Side-chain swaps in a nanobody against a Saccharibacteria protein

The target is the methylated-DNA-[protein]-cysteine S-methyltransferase DNA binding domain-containing protein of unclassified Candidatus Saccharibacteria.

Target sequence: MVRLIAMQFRDRVYKIVAQIPRGRVVTYGQVAALCGRPRAARIVGGIAHWGDHSLPWQRVVHKDGSLAAGYPGGVEGHKQVLEAEGIRVSKDYKVDIERLKWNP

Starting nanobody, numbered sequentially along the chain: EVQLVESGGGVVQPGGSLRLSCAASGFTSSIVVMYWYRQAAGIERELIASIYRKGTIYYVDSVKGRFTISRDNSENTMYLQMNSLRAEDTGLYYCASGALSRSPPAGLKMYWGQGTLVTVSS

Predicted complex (target, then binder):
Amino acid sequence: MVRLIAMQFRDRVYKIVAQIPRGRVVTYGQVAALCGRPRAARIVGGIAHWGDHSLPWQRVVHKDGSLAAGYPGGVEGHKQVLEAEGIRVSKDYKVDIERLKWNP
Amino acid sequence: EVQLVESGGGVVQPGGSLRLSCAASGFTSSIVVMYWYRQAAGIERELIASIYRKGTIYYVDSVKGRFTISRDNSENTMYLQMNSLRAEDTGLYYCASGALSRSPPAGLKMYWGQGTLVTVSS
């Protein structure tokens, strides 16, 4: 039962992440909330690390707009893929979350 | 018709060297980043090295100082020079790339090769 519920949440996370438009971002907490578990941001982070690598995980950032240290190549790699998609990243590896936040 | 084709895998003794190649073809837009991943039996695929178009290079700690990623001047071929090989380096080595796609949904997409086997055994 616990394993089945966890698999259902992960599938909902995959569906939400797949829908994030180019040029927009979400936070780990926002993904968790949209998937029905608003306190599960750490679990979303684990899913990003071990899950389906073909999804646009570059569009998921921390609550304060900080890039993910766990992204391939660290925050610098995360910055370069976001910049390739047209998102500006600051010198301290943050995006303007207020402007770029996806509101589905 | 995007393709990534790895080559150069084989069997080598501990302390030996191998050079892997990844030939990229069919890309119509810039390749932003290229990666080497490896997968040992019973373990999840892990990133071991990456090289970005802008020159940023990353290595995981377990290969740092022993492996060197590089990209040729044409940007069609990526290499992984593997020195001082250890038994724990045994696995299937995958080339991957992140490249912009104009096909909907537009944006950065991941492409994967089929892998080349590296076996380090005495």

Every structure and binding outcome here comes from prediction, and none from measurement.

Step 1. Predicted binding affinity following A106I, in the binder's CDR3, turns out essentially unchanged. Ala106 only grazes target Arg22 and Arg59, whereas the larger isoleucine rests against Arg22. The added contact brings no evident advantage, and the starting design remains the incumbent, the best design so far.

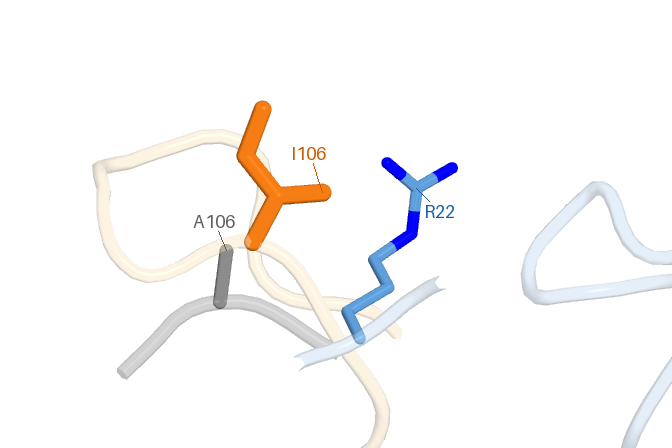
A106I beside target Arg22, with the old side chain gray, the new one orange and the target's residues blue. In every panel, a dashed line is a polar contact in that particular model; some don't hold up in repeat predictions, and the text doesn't count them.

Step 2. The pair V32A and Y52F is likely to be severely detrimental to binding. In the incumbent, Val32 of CDR1 meets target Ala84, while Tyr52 of CDR2 lies against target Gly77 and Gln80 and hydrogen-bonds to the Pro72 backbone. The swaps remove nonpolar bulk and a hydroxyl together, and the variant has no reliable placement, so their effects cannot be separated.

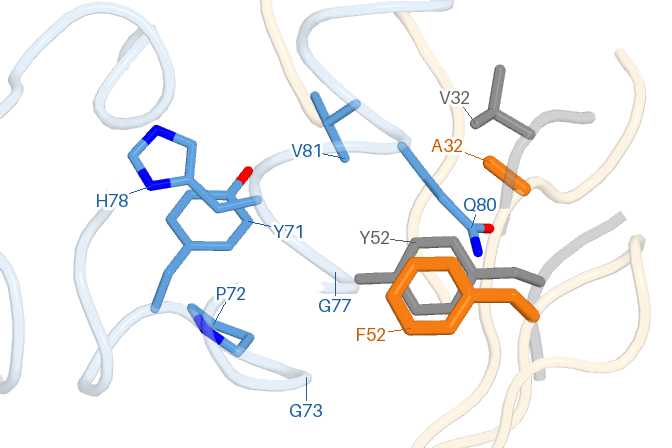
Y52F and V32A, with target residues including Pro72, Gly77, Gln80 and Val81.

Step 3. G107D, in CDR3, has no appreciable effect on predicted binding. Glycine makes little contact, whereas aspartate forms a salt bridge with target Arg59 but also approaches the like-charged Glu85. Attraction and repulsion may cancel. Binder Tyr35 and Met110 gain contacts with target His53 without tipping the balance, and the swap is not kept.

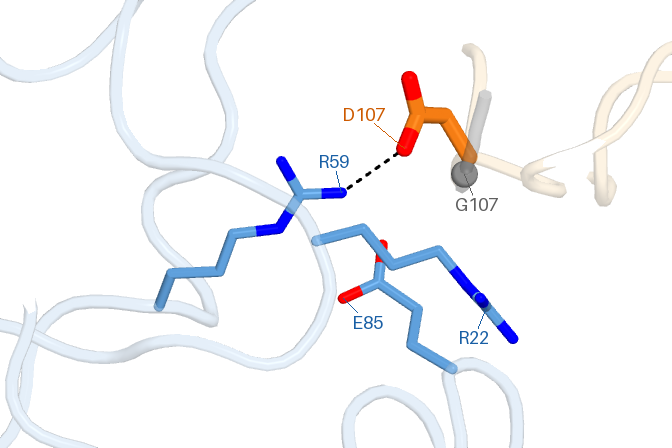
G107D with target Arg22, Arg59 and Glu85.

Step 4. The computed outcome of Y35M for engagement of the target is a large loss. Tyr35, in CDR1, lies against target Pro72, and the methionine variant cannot be placed with confidence. Aromatic faces pair well with proline rings, and a flexible chain may be a poor substitute.

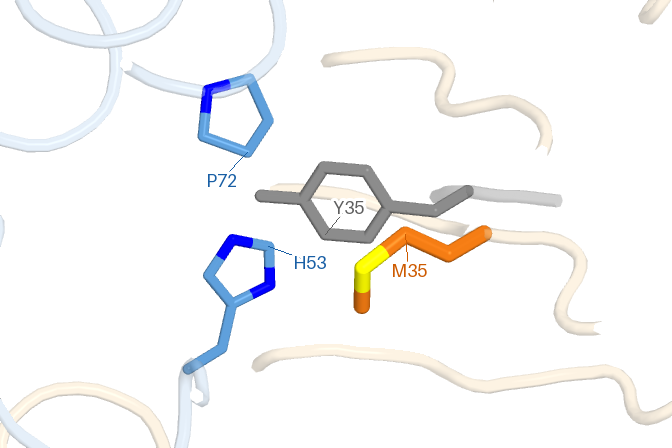
Y35M with target His53 and Pro72.

Step 5. L108R leaves the binder's predicted hold on the target far looser. Leu108, in CDR3, nestles against target Val81 and Glu85 and hydrogen-bonds to Glu85 through its backbone. Arginine might seem a partner for that glutamate, but no dependable complex emerges. A long, charged side chain probably suits the nonpolar Val81 surface badly.

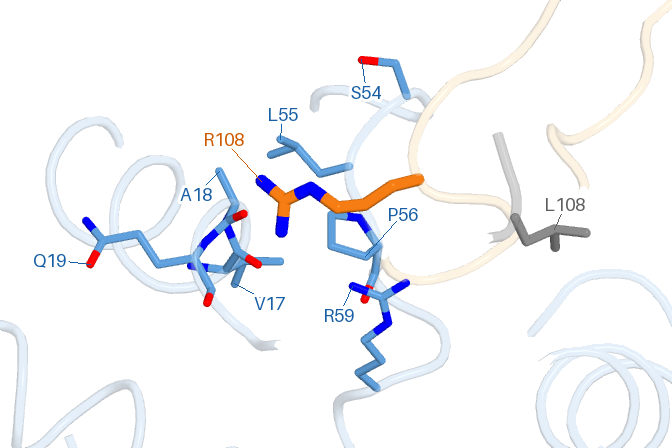
L108R laid onto the earlier design's pose, with target residues including Ala18, Leu55, Pro56 and Arg59.

Step 6. L100Q is expected to render the binder less potent than the incumbent. Leu100, in CDR3, covers target Ala84, whose methyl group offers an amide no hydrogen-bonding partner. The variant's position is uncertain, so the loss of a hydrophobic contact is only an inference.

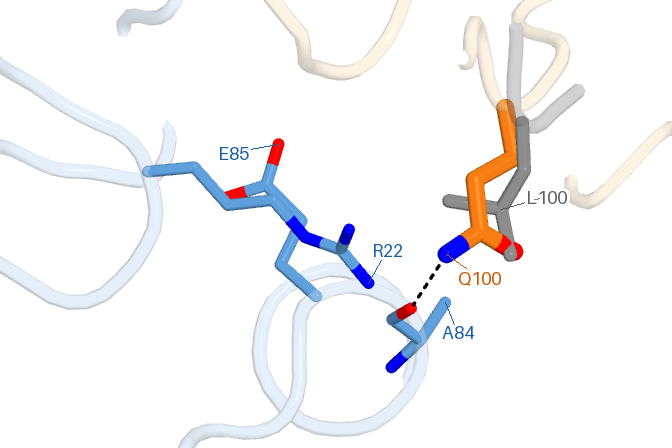
L100Q with target Arg22, Ala84 and Glu85.

Step 7. Modelled affinity following T56Y and L108N turns out much lower. Thr56, in CDR2, touches target Glu76 and hydrogen-bonds to Gln80. Tyrosine adds considerable bulk there, while asparagine puts a polar group where binder Leu108 meets target Val81. Either could be responsible, and the variant yields no trustworthy structure to decide between them.

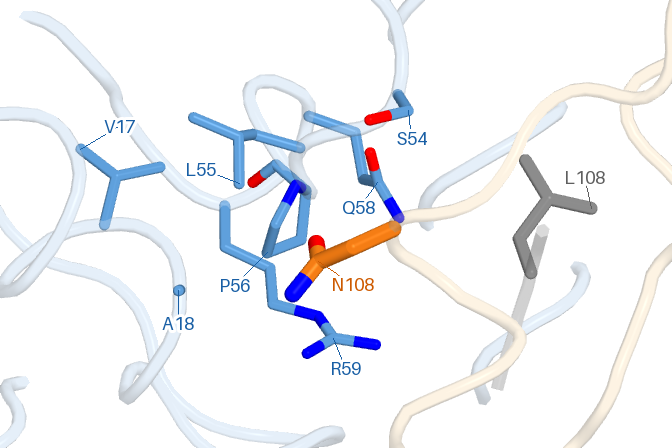
L108N laid onto the earlier design's pose, with target residues including Ser54, Pro56, Gln58 and Arg59.

Step 8. T56N is likely to be strongly detrimental to binding. Asparagine, like threonine, can form hydrogen bonds, but its polar atoms sit farther from the backbone. No convincing bound arrangement is found, which suggests that the space beside target Glu76 and Gln80 suits a short hydroxyl side chain, and that polarity alone is insufficient.

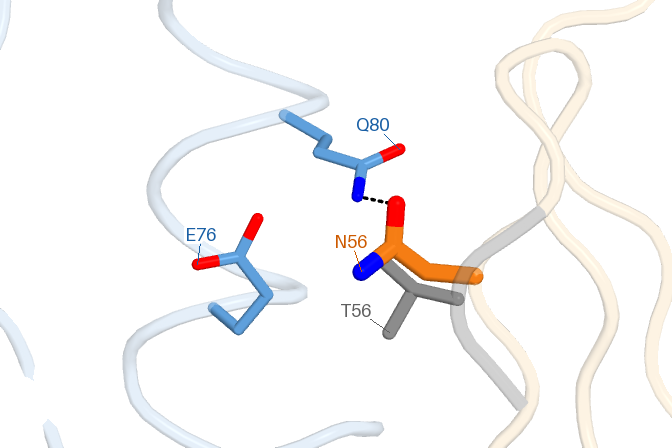
T56N with target Glu76 and Gln80.

Step 9. G107W greatly weakens predicted binding. Binder Gly107 lies just within reach of target Arg22, Arg59 and Glu85, and with tryptophan the model settles on no clear complex. Since aspartate is tolerated here, the size of the indole is a likelier cause than a strict need for glycine.

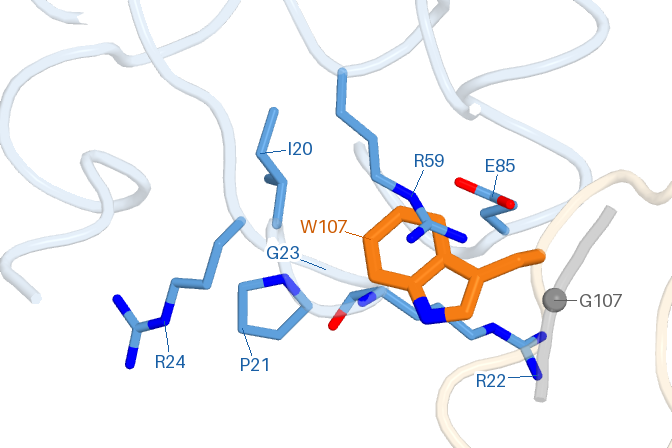
G107W laid onto the earlier design's pose, with target residues including Arg22, Arg59 and Glu85.

Step 10. The predicted outcome of S50Y and Y52H, both in CDR2, is a heavy loss of engagement. Ser50 only brushes target Gly73, and tyrosine may crowd that spot. Histidine, being shorter than Tyr52, may fail to reach the target's Pro72 backbone. Without a reliable structure both readings stay open, and the starting design is still the incumbent.

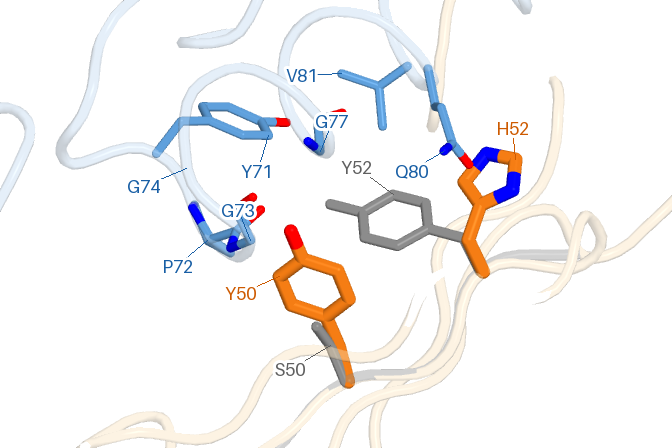
Y52H and S50Y laid onto the earlier design's pose, with target residues including Pro72, Gly73, Gly77 and Gln80.

Step 11. T56S with P105T leaves the predicted hold on the target tighter, and both swaps pass into a new incumbent. Binder Ser56 contacts and hydrogen-bonds to both target Glu76 and Gln80, where threonine bonds only to Gln80. In CDR3, Pro105 has no steady contact, and Thr105 skims the target around Ala18 and Pro56. The binder also shifts: the backbones of its Ser101 and Pro104 bond to target Arg22, that of Pro104 also to target Arg59, and its Leu108 loses the bond to target Glu85. Removing proline may let the loop resettle, but neither swap can take the credit alone.

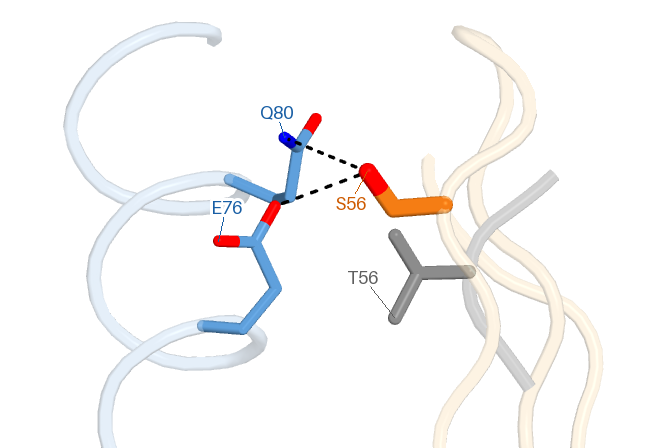
T56S with target Glu76 and Gln80.

Step 12. V32W is expected to render the binder far less potent than the new incumbent. Val32 now fits against target Val81 and Ala84, whereas tryptophan contacts Gln80 and Ala84. Binder Tyr35 regains its contact with target Pro72, but this does not compensate. The large ring may keep CDR1 from seating closely on the target helix.

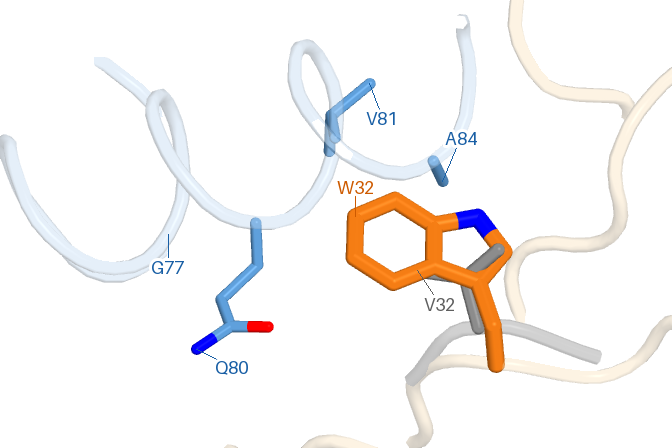
V32W with target Gly77, Gln80, Val81 and Ala84.

Step 13. Computed affinity following Y52L turns out far lower. Binder Tyr52 spreads over target Gly77 and Gln80 and bonds to the Pro72 backbone, while the leucine variant finds no well-defined position. A helical glycine leaves a shallow surface that probably suits a flat ring better than a branched chain, which also lacks the hydroxyl.

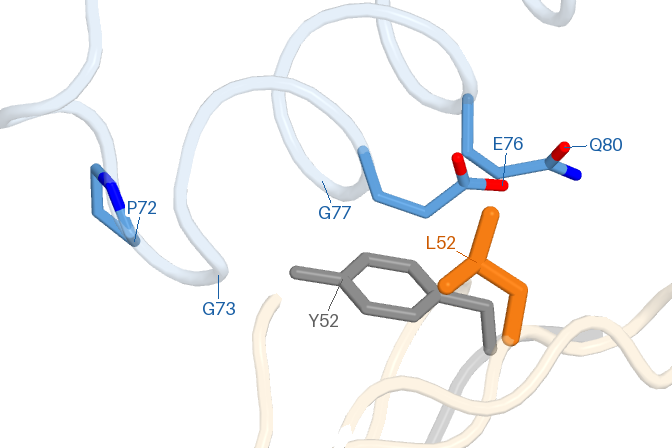
Y52L with target Pro72, Gly73, Glu76, Gly77 and Gln80.

Step 14. L108Y is likely to be very damaging to binding. Binder Leu108 sits against target Val81, and the variant's contacts cannot be assigned reliably. Taken with the arginine result, this points to a site that favors a compact aliphatic side chain over a long one with a polar tip.

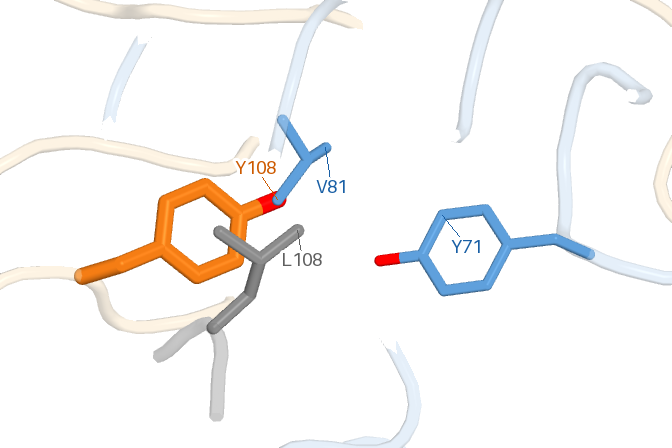
L108Y laid onto the earlier design's pose, with target Tyr71 and Val81.

Step 15. Y35W sharply weakens modelled binding. In this incumbent Tyr35 has only glancing contact with target Pro72, and the variant gives no credible complex, so the contacts do not explain the size of the loss. An aromatic ring alone is apparently not enough at this position.

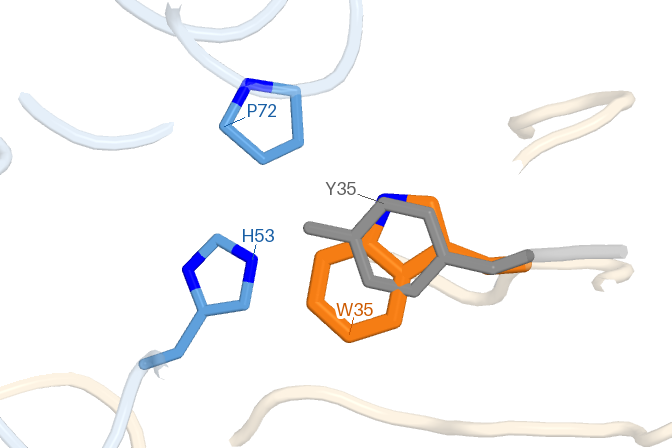
Y35W with target His53 and Pro72.

Step 16. The predicted outcome of Y58N, in CDR2, is a large loss of engagement. Tyrosine lies over target Gly73, whereas asparagine contacts target Glu76 instead. Glycine leaves the loop backbone open to a broad ring, and a small amide probably cannot replace that coverage.

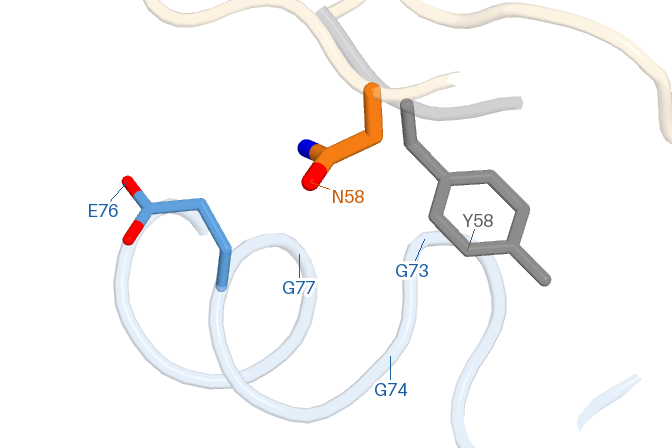
Y58N with target Gly73, Gly74, Glu76 and Gly77.

Step 17. A106I, now made alongside Ser56 and Thr105, leaves the predicted hold tighter, and it joins the incumbent. Ala106 has a backbone hydrogen bond to target Arg59, while Ile106 only lightly touches that residue and the target stretch from His53 to Pro56. The backbone of binder Gly107 gains a bond to target Gln58, and binder Pro104 loses its bond to target Arg22. The benefit may therefore come from loop placement more than from side-chain burial. The same swap is neutral in step 1, so its value depends on the surrounding sequence.

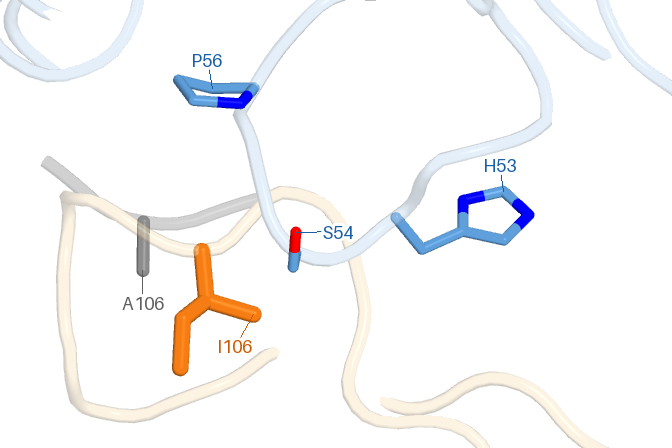
A106I with target His53, Ser54 and Pro56.

Step 18. S103D, in CDR3, is expected to render the binder more potent, and it is carried forward. Serine and aspartate alike scarcely reach target Arg22. Farther along the loop, binder Gly107 trades a backbone-to-backbone bond with target His53 for one with Ser54, and binder Leu108 gives up its His53 contacts. Long-range attraction to Arg22 or a loop adjustment could be the reason, but no salt bridge is seen.

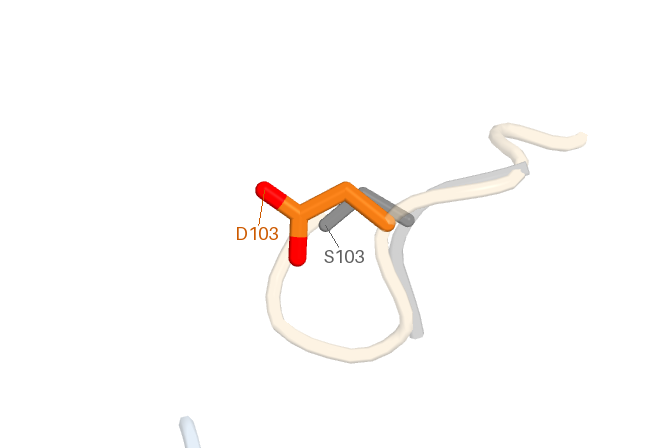
S103D, with no target residue close enough to be drawn.

Step 19. Predicted affinity following S56T and L108V turns out about the same, so the incumbent stays. Binder Thr56 hydrogen-bonds to target Gln80 in place of Glu76, and Val108 keeps the contact with target Val81 while adding packing and a backbone bond to Glu85. As the binder shifts, its Tyr35 and Tyr52 regain contacts with target Pro72 and its Tyr37 bonds to target His53. In exchange, its Leu100, Ser101 and Pro104 lose contacts with target Ala84, Arg22 and Arg59, respectively. The gains and losses appear to balance.

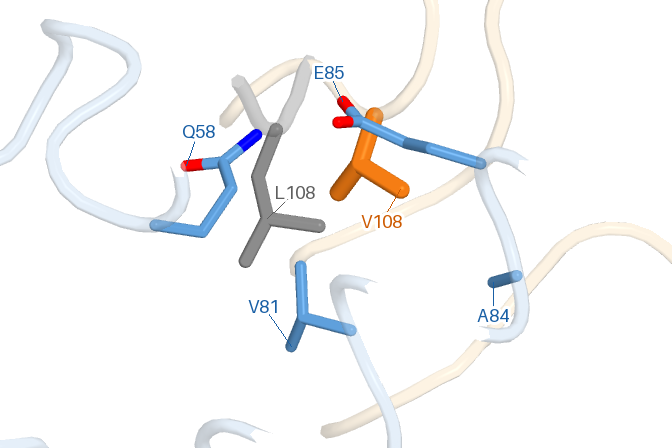
L108V, with the old binder laid onto the new pose, beside target Gln58, Val81, Ala84 and Glu85.

The best design overall is that of step 18, which carries T56S, S103D, P105T and A106I. Its interface is modelled with confidence, and it is predicted to bind far better than the start.

Final sequence: EVQLVESGGGVVQPGGSLRLSCAASGFTSSIVVMYWYRQAAGIERELIASIYRKGSIYYVDSVKGRFTISRDNSENTMYLQMNSLRAEDTGLYYCASGALSRDPTIGLKMYWGQGTLVTVSS

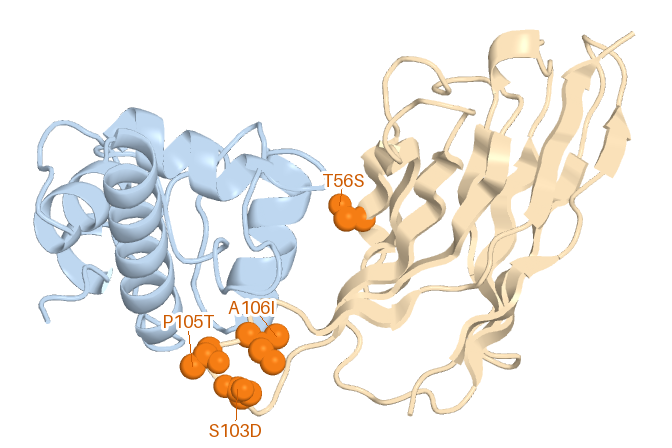
The whole final complex, with the target pale blue, the binder pale orange and the side chains that differ from the start as orange spheres.

On the target helix bearing Val81 and Ala84, the predictions favor compact aliphatic side chains from the binder: Val32, Leu100 and Leu108, with valine tolerated at 108 in the one pairing tried. Over target Gly77 and Gly73 they favor the flat rings of binder Tyr52 and Tyr58. The binder's framework Leu47, never varied, rests on target Pro72, and its Tyr35 is preferred despite slight final contact. Binder position 56 does best with a small hydroxyl side chain, serine or threonine, facing target Glu76 and Gln80.

In CDR3, the predictions favor Asp103, Thr105 and Ile106, within a loop whose backbone hydrogen-bonds to target Arg22, Ser54, Gln58 and Arg59. They disfavor tryptophan at binder positions 32, 35 and 107, methionine at 35, leucine at 52, amides at 56, 58 and 100, and arginine or tyrosine at 108. Overall, they favor preserving the size and character of the side chains that pack against the target, and adjusting the lightly contacting part of CDR3.